# Editing a minibinder against a SpoIIAA-like protein

The target is a SpoIIAA-like protein from Thalassovita mediterranea.

Target sequence: MLTVTKPQENRIDITLSGKIDATTMRQGLDDLLSLSEGITNGVMMYRIPDFAMPSFAAIGVEMTRLPALFGLLTKFDRCAVLTDAAWLKSAAEMKGSLFGGIDIKAFDLDQNEEAEAWLKA

Starting binder: SEDKIVFFFFLRFKFAFGYLKEEKKKNGEDEEITEEEFEELSEKLGEFILEVLKEQGVKNPRRIVRRLKRLFREFYEEKKKQ

The two are predicted to dock like this:
């Protein structure tokens, strides 16, 4: 499952759960790019309740969207990643100031208020 | 810009590295990534990134891959100390 919603003007919410095939990846990325049009200084909440490696075909679809995805990095300041997988929390964190990208901070799945507060800081 | 490319692929490396450790753990293996495993991951990912950057028409793709491999090595060395 890969769902993308825009609950607020400069806010994108993503849920990634389970294995992603090429069709699902294509739909999710196209929704992400479409819903992100016009966003500046946006924030993202990214929930990963059940991670599974995407299929090789799904990874291929992502690669066909790379120029647009690189452009997406300029639209957002912060991304909160919510997952209970310790390895995924460790891997996901990035300091955007060092690479000119977005800040990514990890939270447990039950830390909605903490993640919301960090996105607004 | 080059920094966005580096950001994107370095994040992907961190995911691949963490995933490999997790898979080893699930298989009852020592989860520590060996030098040989690191070199294989770094080379394979570097070759993949090079092909992607060439196909996208990115300038100086080999130099970007060299920068990324340096970051991969620095990350690996830092993790060994933890």
């Amino acid at each position: 499952m890969l769902t993308v919603t825009k609950p607020q003007e400069n806010r994108i919410d993503i849920t990634l759960s389970g294995k992603i095939d090429a069709t699902t990846m294509r739909q999710g990325l196209d929704d992400l790019l479409s819903l992100s049009e016009g966003i500046t200084n946006g924030v993202m909440m990214y929930r990963i309740p059940d991670f599974a490696m995407p299929s090789f075909a799904a990874i291929g679809v992502e690669m066909t969207r790379l120029p647009a995805l690189f452009g997406l990095l300029t639209k957002f300041d912060r991304c909160a990643v919510l997952t209970d997988a310790a390895w995924l929390k460790s891997a996901a964190e990035m300091k955007g100031s060092l690479f000119g990208g977005i800040d990514i901070k990890a939270f447990d799945l039950d830390q909605n208020e903490e993640a919301e507060a960090w996105l607004k800081a | 810009s080059e920094d966005k490319i580096v950001f994107f692929f370095f994040l992907r490396f961190k995911f691949a590295f963490g995933y490999l450790k997790e898979e080893k753990k699930k298989n009852g293996e020592d989860e520590e990534i060996t030098e040989e495993e690191f070199e294989e991951l770094s080379e394979k990912l570097g070759e993949f990134i090079l092909e992607v950057l060439k196909e996208q028409g990115v300038k100086n793709p080999r130099r970007i891959v060299r920068r990324l491999k340096r970051l991969f090595r620095e990350f690996y060395e830092e993790k060994k100390k933890q």

Every structure and binding outcome here is a prediction from a modelled interface, not a measurement.

## D3E and F7L

In the binder's first helix, D3 grazes target F99, while F7 nestles among target L73, M94, F99, G101, I102 and I104. What do D3E and F7L do together?

Result: The mutant is a far poorer predicted binder, and the starting design remains the parent sequence. No reliable pose emerges. Leucine may underfill the ring's hydrophobic pocket, though D3E could contribute.

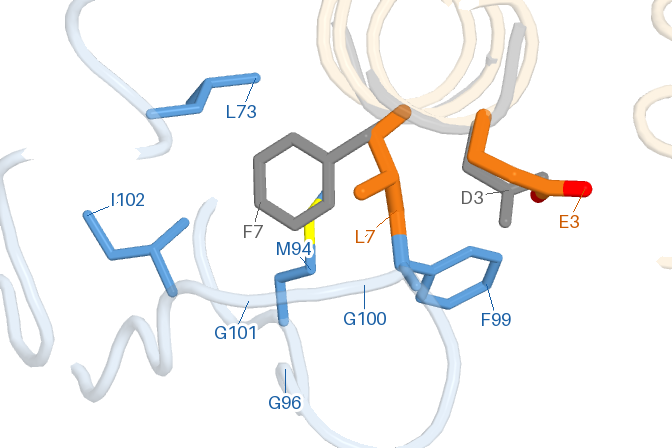
F7L and D3E near target L73, M94, F99 and I102, with old side chains gray, new ones orange and target residues blue. In every panel, a dashed line is a polar contact in that particular model; the description keeps to bonds found in a majority of the models.

## I5V

Binder I5, in helix 1, rests against target F70. Does trimming it with I5V matter?

Result: Predicted binding is essentially unchanged, and the parent sequence stays. Valine still reaches F70, so the extra carbon seems dispensable.

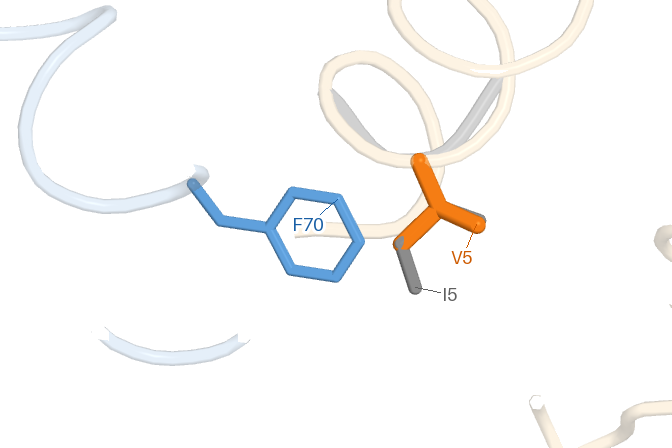
I5V beside target F70.

## D3N and Q56H

Binder D3 skims target F99, and Q56 in helix 2 meets target P67. What follows from D3N with Q56H?

Result: The modelled interface improves, and this mutant becomes the parent sequence. N3 settles against F99. H56 hydrogen-bonds to the target's M63 backbone and contacts its T64, L66 and P67, while binder K4 gains target F70. Removing a charge beside an aromatic ring may help, as may the new hydrogen bond, but neither edit is tested alone.

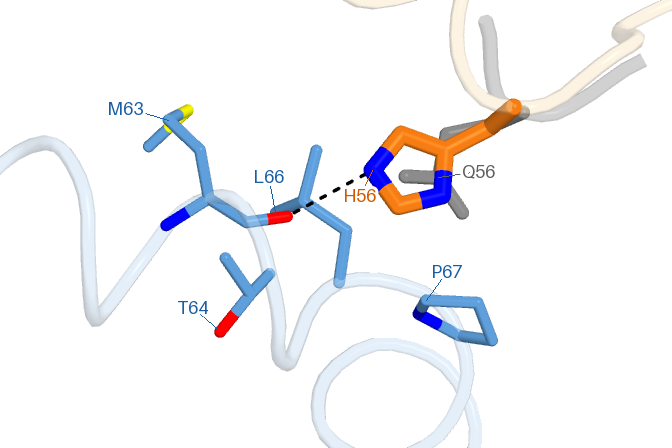
Q56H with target M63, T64, L66 and P67.

## F9L and F48K

Binder F9 in helix 1 and F48 in helix 2 both touch target M63. How does the design respond to F9L and F48K?

Result: The pair is predicted to weaken binding greatly and is dropped. L9 keeps M63, but K48 meets target F56 instead. The pose shifts, making some new contacts but separating binder K4, I5 and V6 from target L73, F70 and F99, respectively. A charged lysine may be a poor partner for methionine.

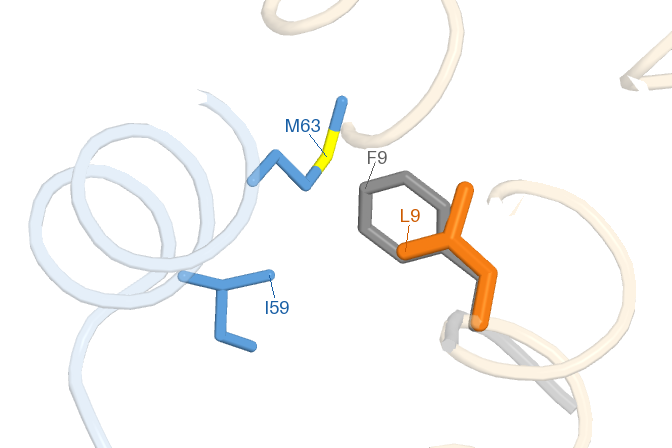
F9L near target I59 and M63, with the old binder laid onto the new pose.

## Y19L

Y19, in binder helix 1, lies against target F51, M53 and W87. What happens when Y19L removes its ring?

Result: The modelled interface deteriorates, so Y19 stays. Leucine retains F51 and W87 but misses M53, probably for lack of reach. Binder H56 also loses target T64.

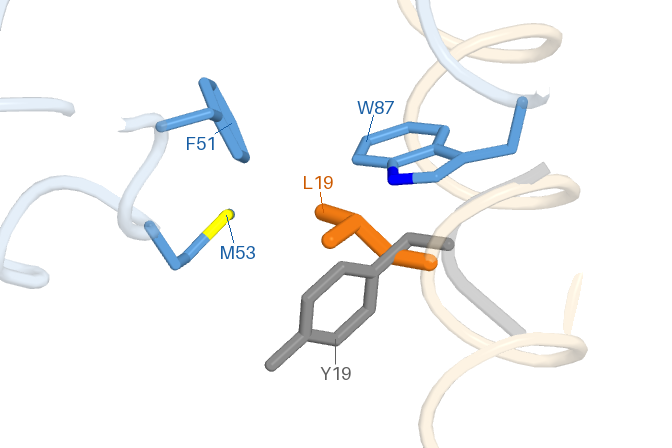
Y19L with target F51, M53 and W87.

## N3W and V6D

Binder N3 and V6, a turn apart in helix 1, share target F99. How do N3W and V6D fare?

Result: They are expected to reduce affinity sharply, and neither is kept. W3 still contacts F99, whereas D6 has no stable partner. An acid beside a hydrophobic ring is a plausible cause, although tryptophan's bulk may also matter.

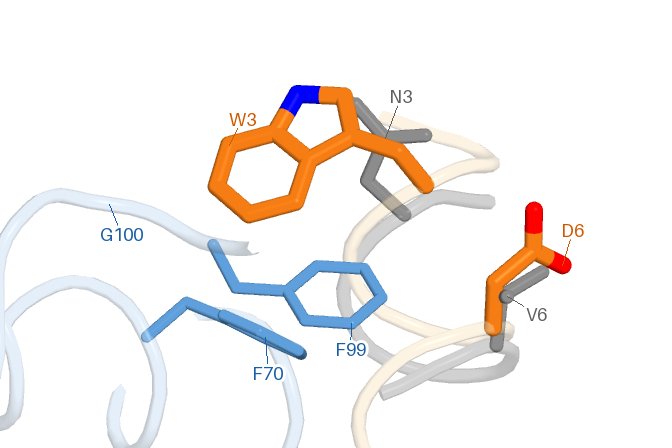
N3W and V6D near target F70 and F99, with the old binder laid onto the new pose.

## F10Y

F10, in binder helix 1, sits against target M94 and F99. What does adding a hydroxyl through F10Y do?

Result: This is a much poorer predicted binder, so F10 remains. Y10 keeps both partners, though binder K4 loses target F70 and binder H56 loses target T64. The polar hydroxyl may be costly to bury here.

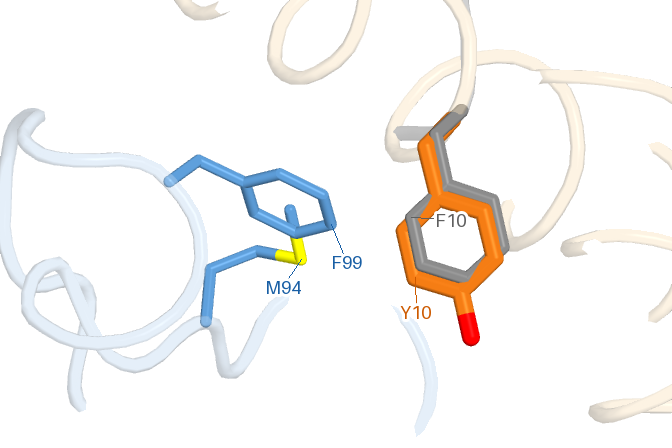
F10Y beside target M94 and F99.

## V52Y

Binder V52 touches target M63 from helix 2. What is the effect of enlarging it with V52Y?

Result: The modelled interface deteriorates badly, and the edit is discarded. Y52 meets target L66 instead. Binder F8 loses M63, and binder H56 loses both its hydrogen bond and target T64. The ring probably crowds this patch, outweighing a new hydrogen bond from binder K79 to target S90.

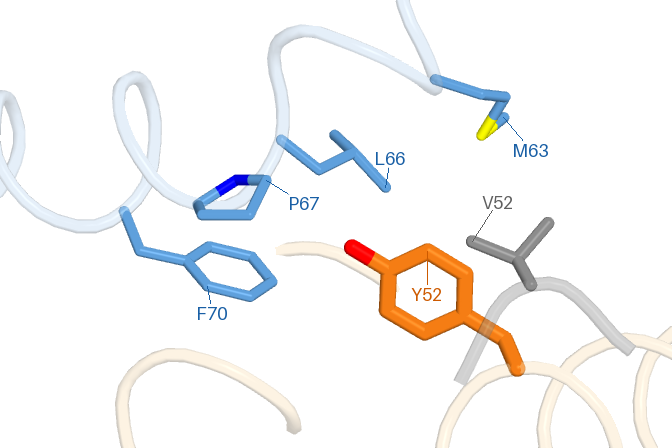
V52Y among target M63, L66, P67 and F70.

## Y19F and F48Y

Binder Y19 contacts target F51, M53 and W87, and binder F48 contacts target M63. What if Y19F removes one hydroxyl while F48Y adds another?

Result: Binding is predicted to weaken, so the parent sequence stands. Both rings keep their partners, while binder K4 loses target F70. These contacts do not clearly explain the decline.

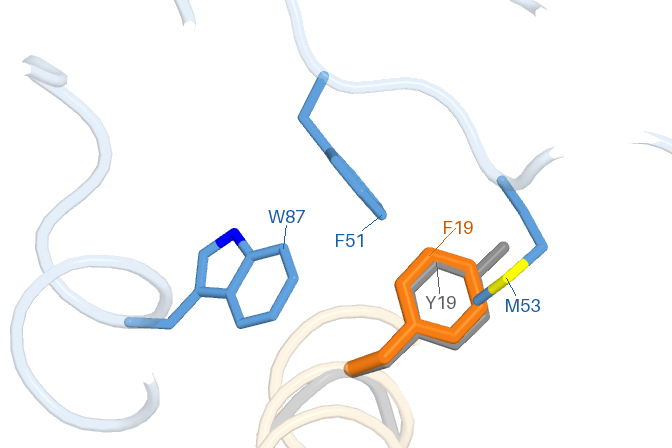
Y19F with target F51, M53 and W87.

## K4R

In helix 1, binder K4 lies along target F70 and L73. Does K4R, which preserves the charge, make a difference?

Result: Expected affinity stays about level, and K4 is retained. Arginine holds L73 and trades F70 for target T74, apparently an even exchange.

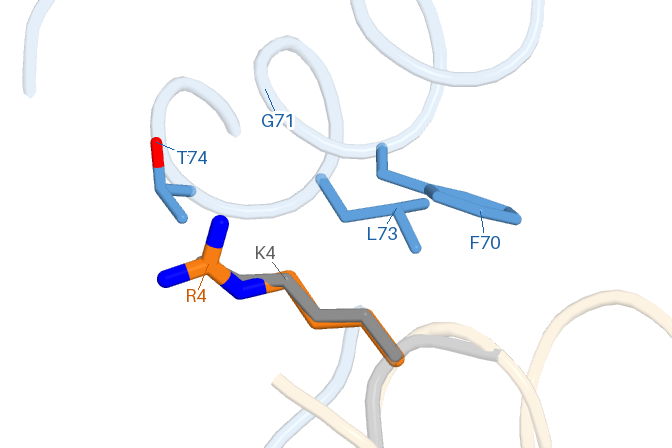
K4R near target F70, L73 and T74.

## K14L and H56K

Binder K14, in helix 1, touches target A91 and hydrogen-bonds to the backbones of A91 and E93. Binder H56 bonds to the target's M63 backbone and touches its T64, L66 and P67. What comes of K14L with H56K?

Result: A far poorer predicted binder emerges and is set aside. It has no dependable pose. Losing backbone hydrogen bonds could be responsible, but the two edits cannot be separated here.

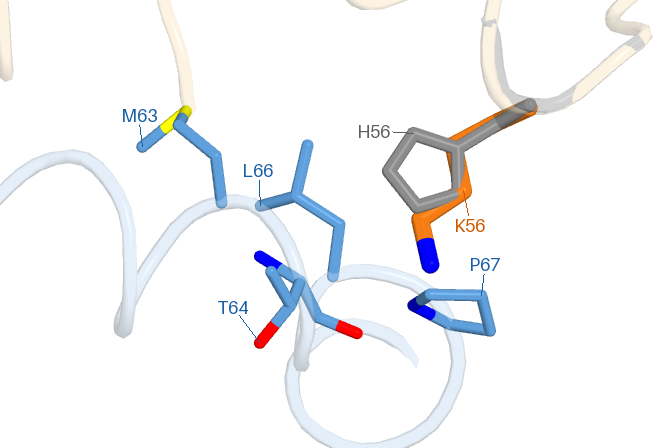
H56K near target M63, T64, L66 and P67, with the mutant laid onto the earlier pose.

## Y19F and L71W

Binder Y19 meets target F51, M53 and W87, while L71 reaches target F99 from helix 3. How do Y19F and L71W combine?

Result: The modelled interface deteriorates steeply, and both are rejected. F19 loses F51, and W71 stays on F99. Y19F does less harm when paired with F48Y, hinting that tryptophan is too bulky at position 71.

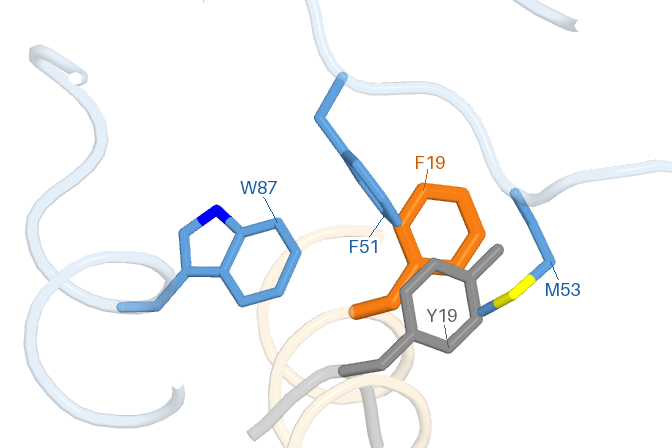
Y19F beside target F51, M53 and W87.

## K14I

Binder K14 donates hydrogen bonds to the target backbone at A91 and E93. What does K14I do alone?

Result: It is expected to reduce affinity greatly, so lysine stays. The mutant cannot be placed with confidence. Isoleucine's side chain cannot make those bonds, which suggests that they help anchor the helix.

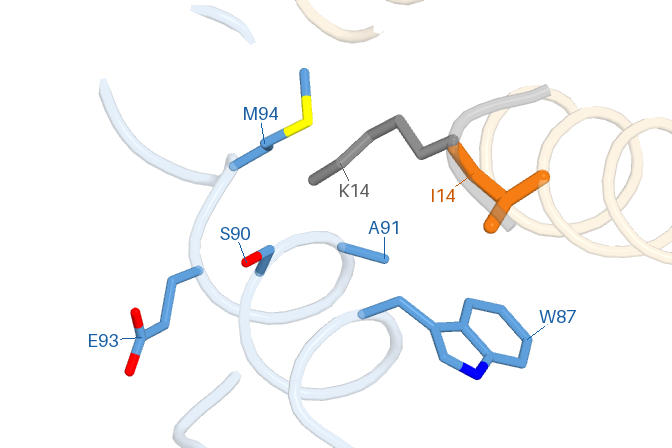
K14I near target A91, E93 and M94.

## R12L and H56K

R12, in binder helix 1, forms a salt bridge with target E62. Binder H56 bonds to the target's M63 backbone, beside T64, L66 and P67. Where do R12L and H56K lead?

Result: They are predicted to weaken binding severely and are not adopted. L12 has no lasting target contact, K56 only brushes M63 and T64, and binder V52 loses M63. Either missing polar link could account for the drop.

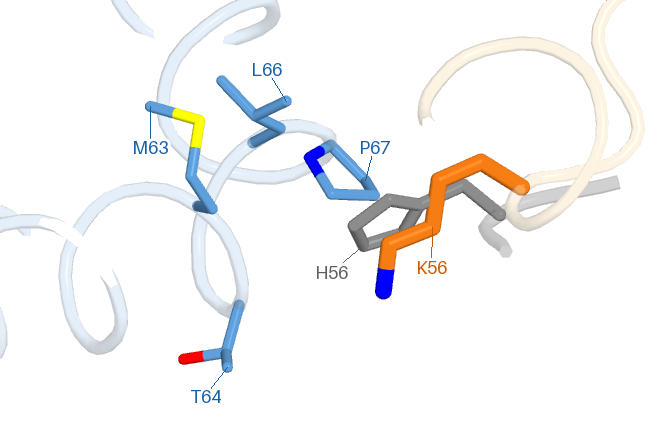
H56K with target M63, T64, L66 and P67.

## N3L

Binder N3 rests on target F99. How does the hydrophobic edit N3L compare?

Result: The mutant is a much poorer predicted binder, and N3 is kept. Leucine makes only glancing contact with F99, so fit or polarity near the helix's start may matter more than hydrophobicity.

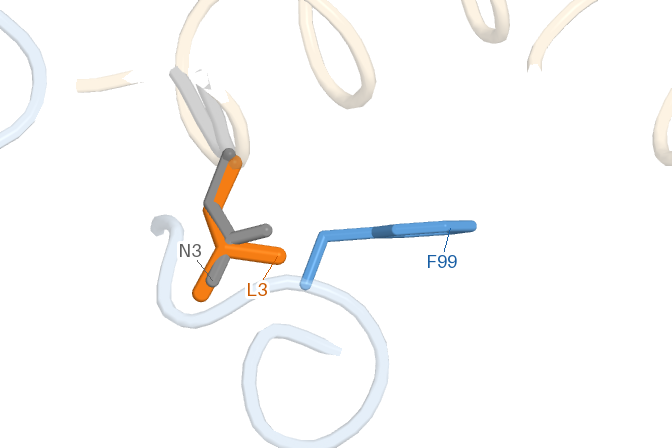
N3L beside target F99.

## F15I

F15, in binder helix 1, covers target L88, A91 and A92. What happens with the smaller, branched side chain of F15I?

Result: The edit is expected to enhance affinity and joins the parent sequence. I15 contacts target F51 and W87 instead, and binder F8 gains target E62. Isoleucine may fit these aromatic rings well and let the helix sit more snugly.

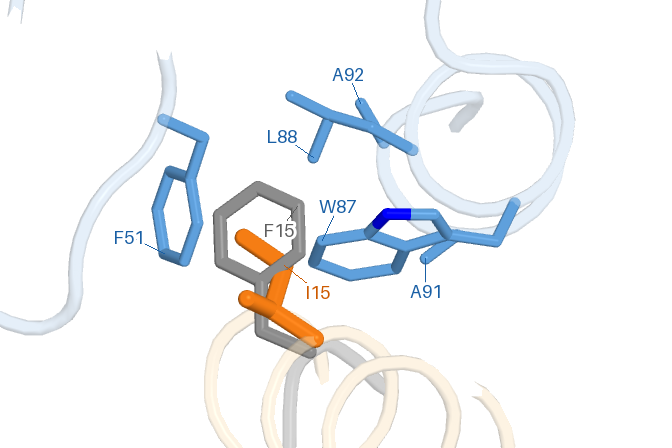
F15I among target F51, W87, L88, A91 and A92.

## F48M and V58I

Binder F48 leans on target M63, while V58, in a binder loop, has no regular target partner. What do F48M and V58I change?

Result: The modelled interface deteriorates sharply, leaving the parent sequence in place. Neither new residue holds a target contact. Loss of the ring against M63 is the likelier cause, though V58I is not tested separately.

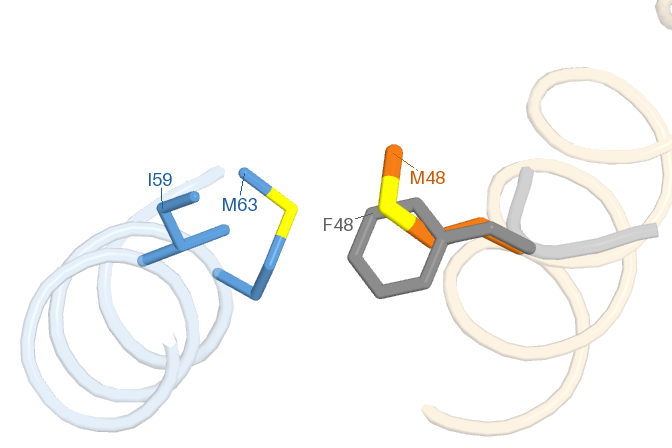
F48M near target I59 and M63.

## Y19W

Binder Y19 spans target F51, M53 and W87. How does the larger ring of Y19W perform?

Result: It gives a poorer predicted binder, so tyrosine remains. W19 keeps the same partners, but binder F8 loses target E62. The added bulk may nudge the helix.

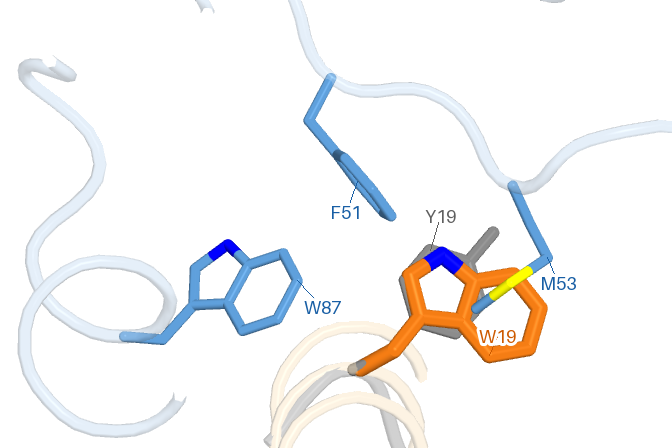
Y19W with target F51, M53 and W87.

## L45Q

L45, in binder helix 2, makes no consistent contact with the target. What does the polar edit L45Q do?

Result: Predicted binding holds about steady, and the edit is not carried forward. Q45 also stays off the target, which probably explains the indifference.

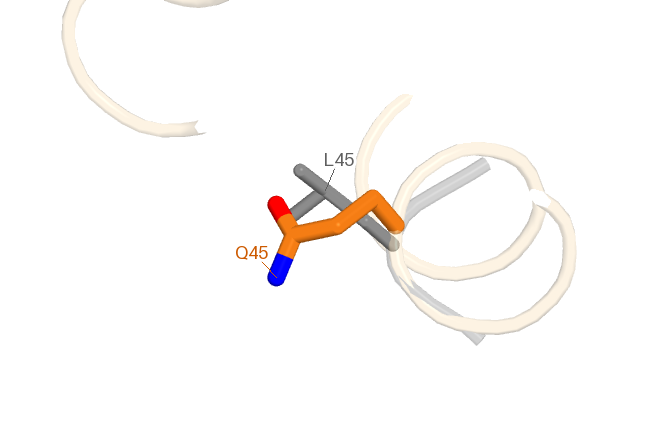
L45Q, with no target residue close enough to draw.

## What this target wants from a binder

The best design carries D3N, F15I and Q56H. It is a far better predicted binder than the start, with a confidently modelled interface.

Final binder: SENKIVFFFFLRFKIAFGYLKEEKKKNGEDEEITEEEFEELSEKLGEFILEVLKEHGVKNPRRIVRRLKRLFREFYEEKKKQ

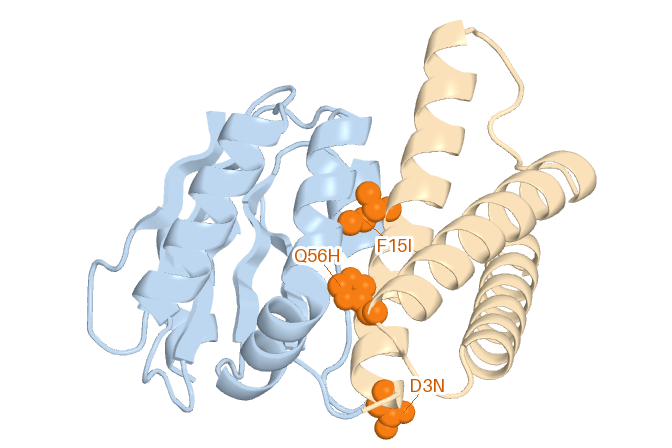
The final complex, with the target pale blue, the binder pale orange and the side chains changed by D3N, F15I and Q56H as orange spheres.

The predictions favor a closely fitted hydrophobic face on binder helix 1. Phenylalanines at 7 and 10 cover target M94 and F99, while isoleucine at 15 and tyrosine at 19 meet target F51 and W87. Around target M63, they favor keeping binder F8, F9 and F48 beside a compact V52, although the rings at 7, 9 and 48 are changed only in paired edits and F8 is never varied.

The favored polar residues are binder K14 and H56 for hydrogen bonds to the target backbone, R12 for its salt bridge to target E62, and N3 beside target F99. Single edits support K14 and N3, while the case for R12 and H56 rests on pairs.

I5V, K4R and L45Q make little predicted difference. The predictions disfavor a hydroxyl on the ring at binder position 10, a large ring at 52, leucine at 3, a hydrophobic replacement at 14, and leucine or tryptophan at 19. With less certainty, they also argue against charge at 6 or 48 and extra bulk at 71.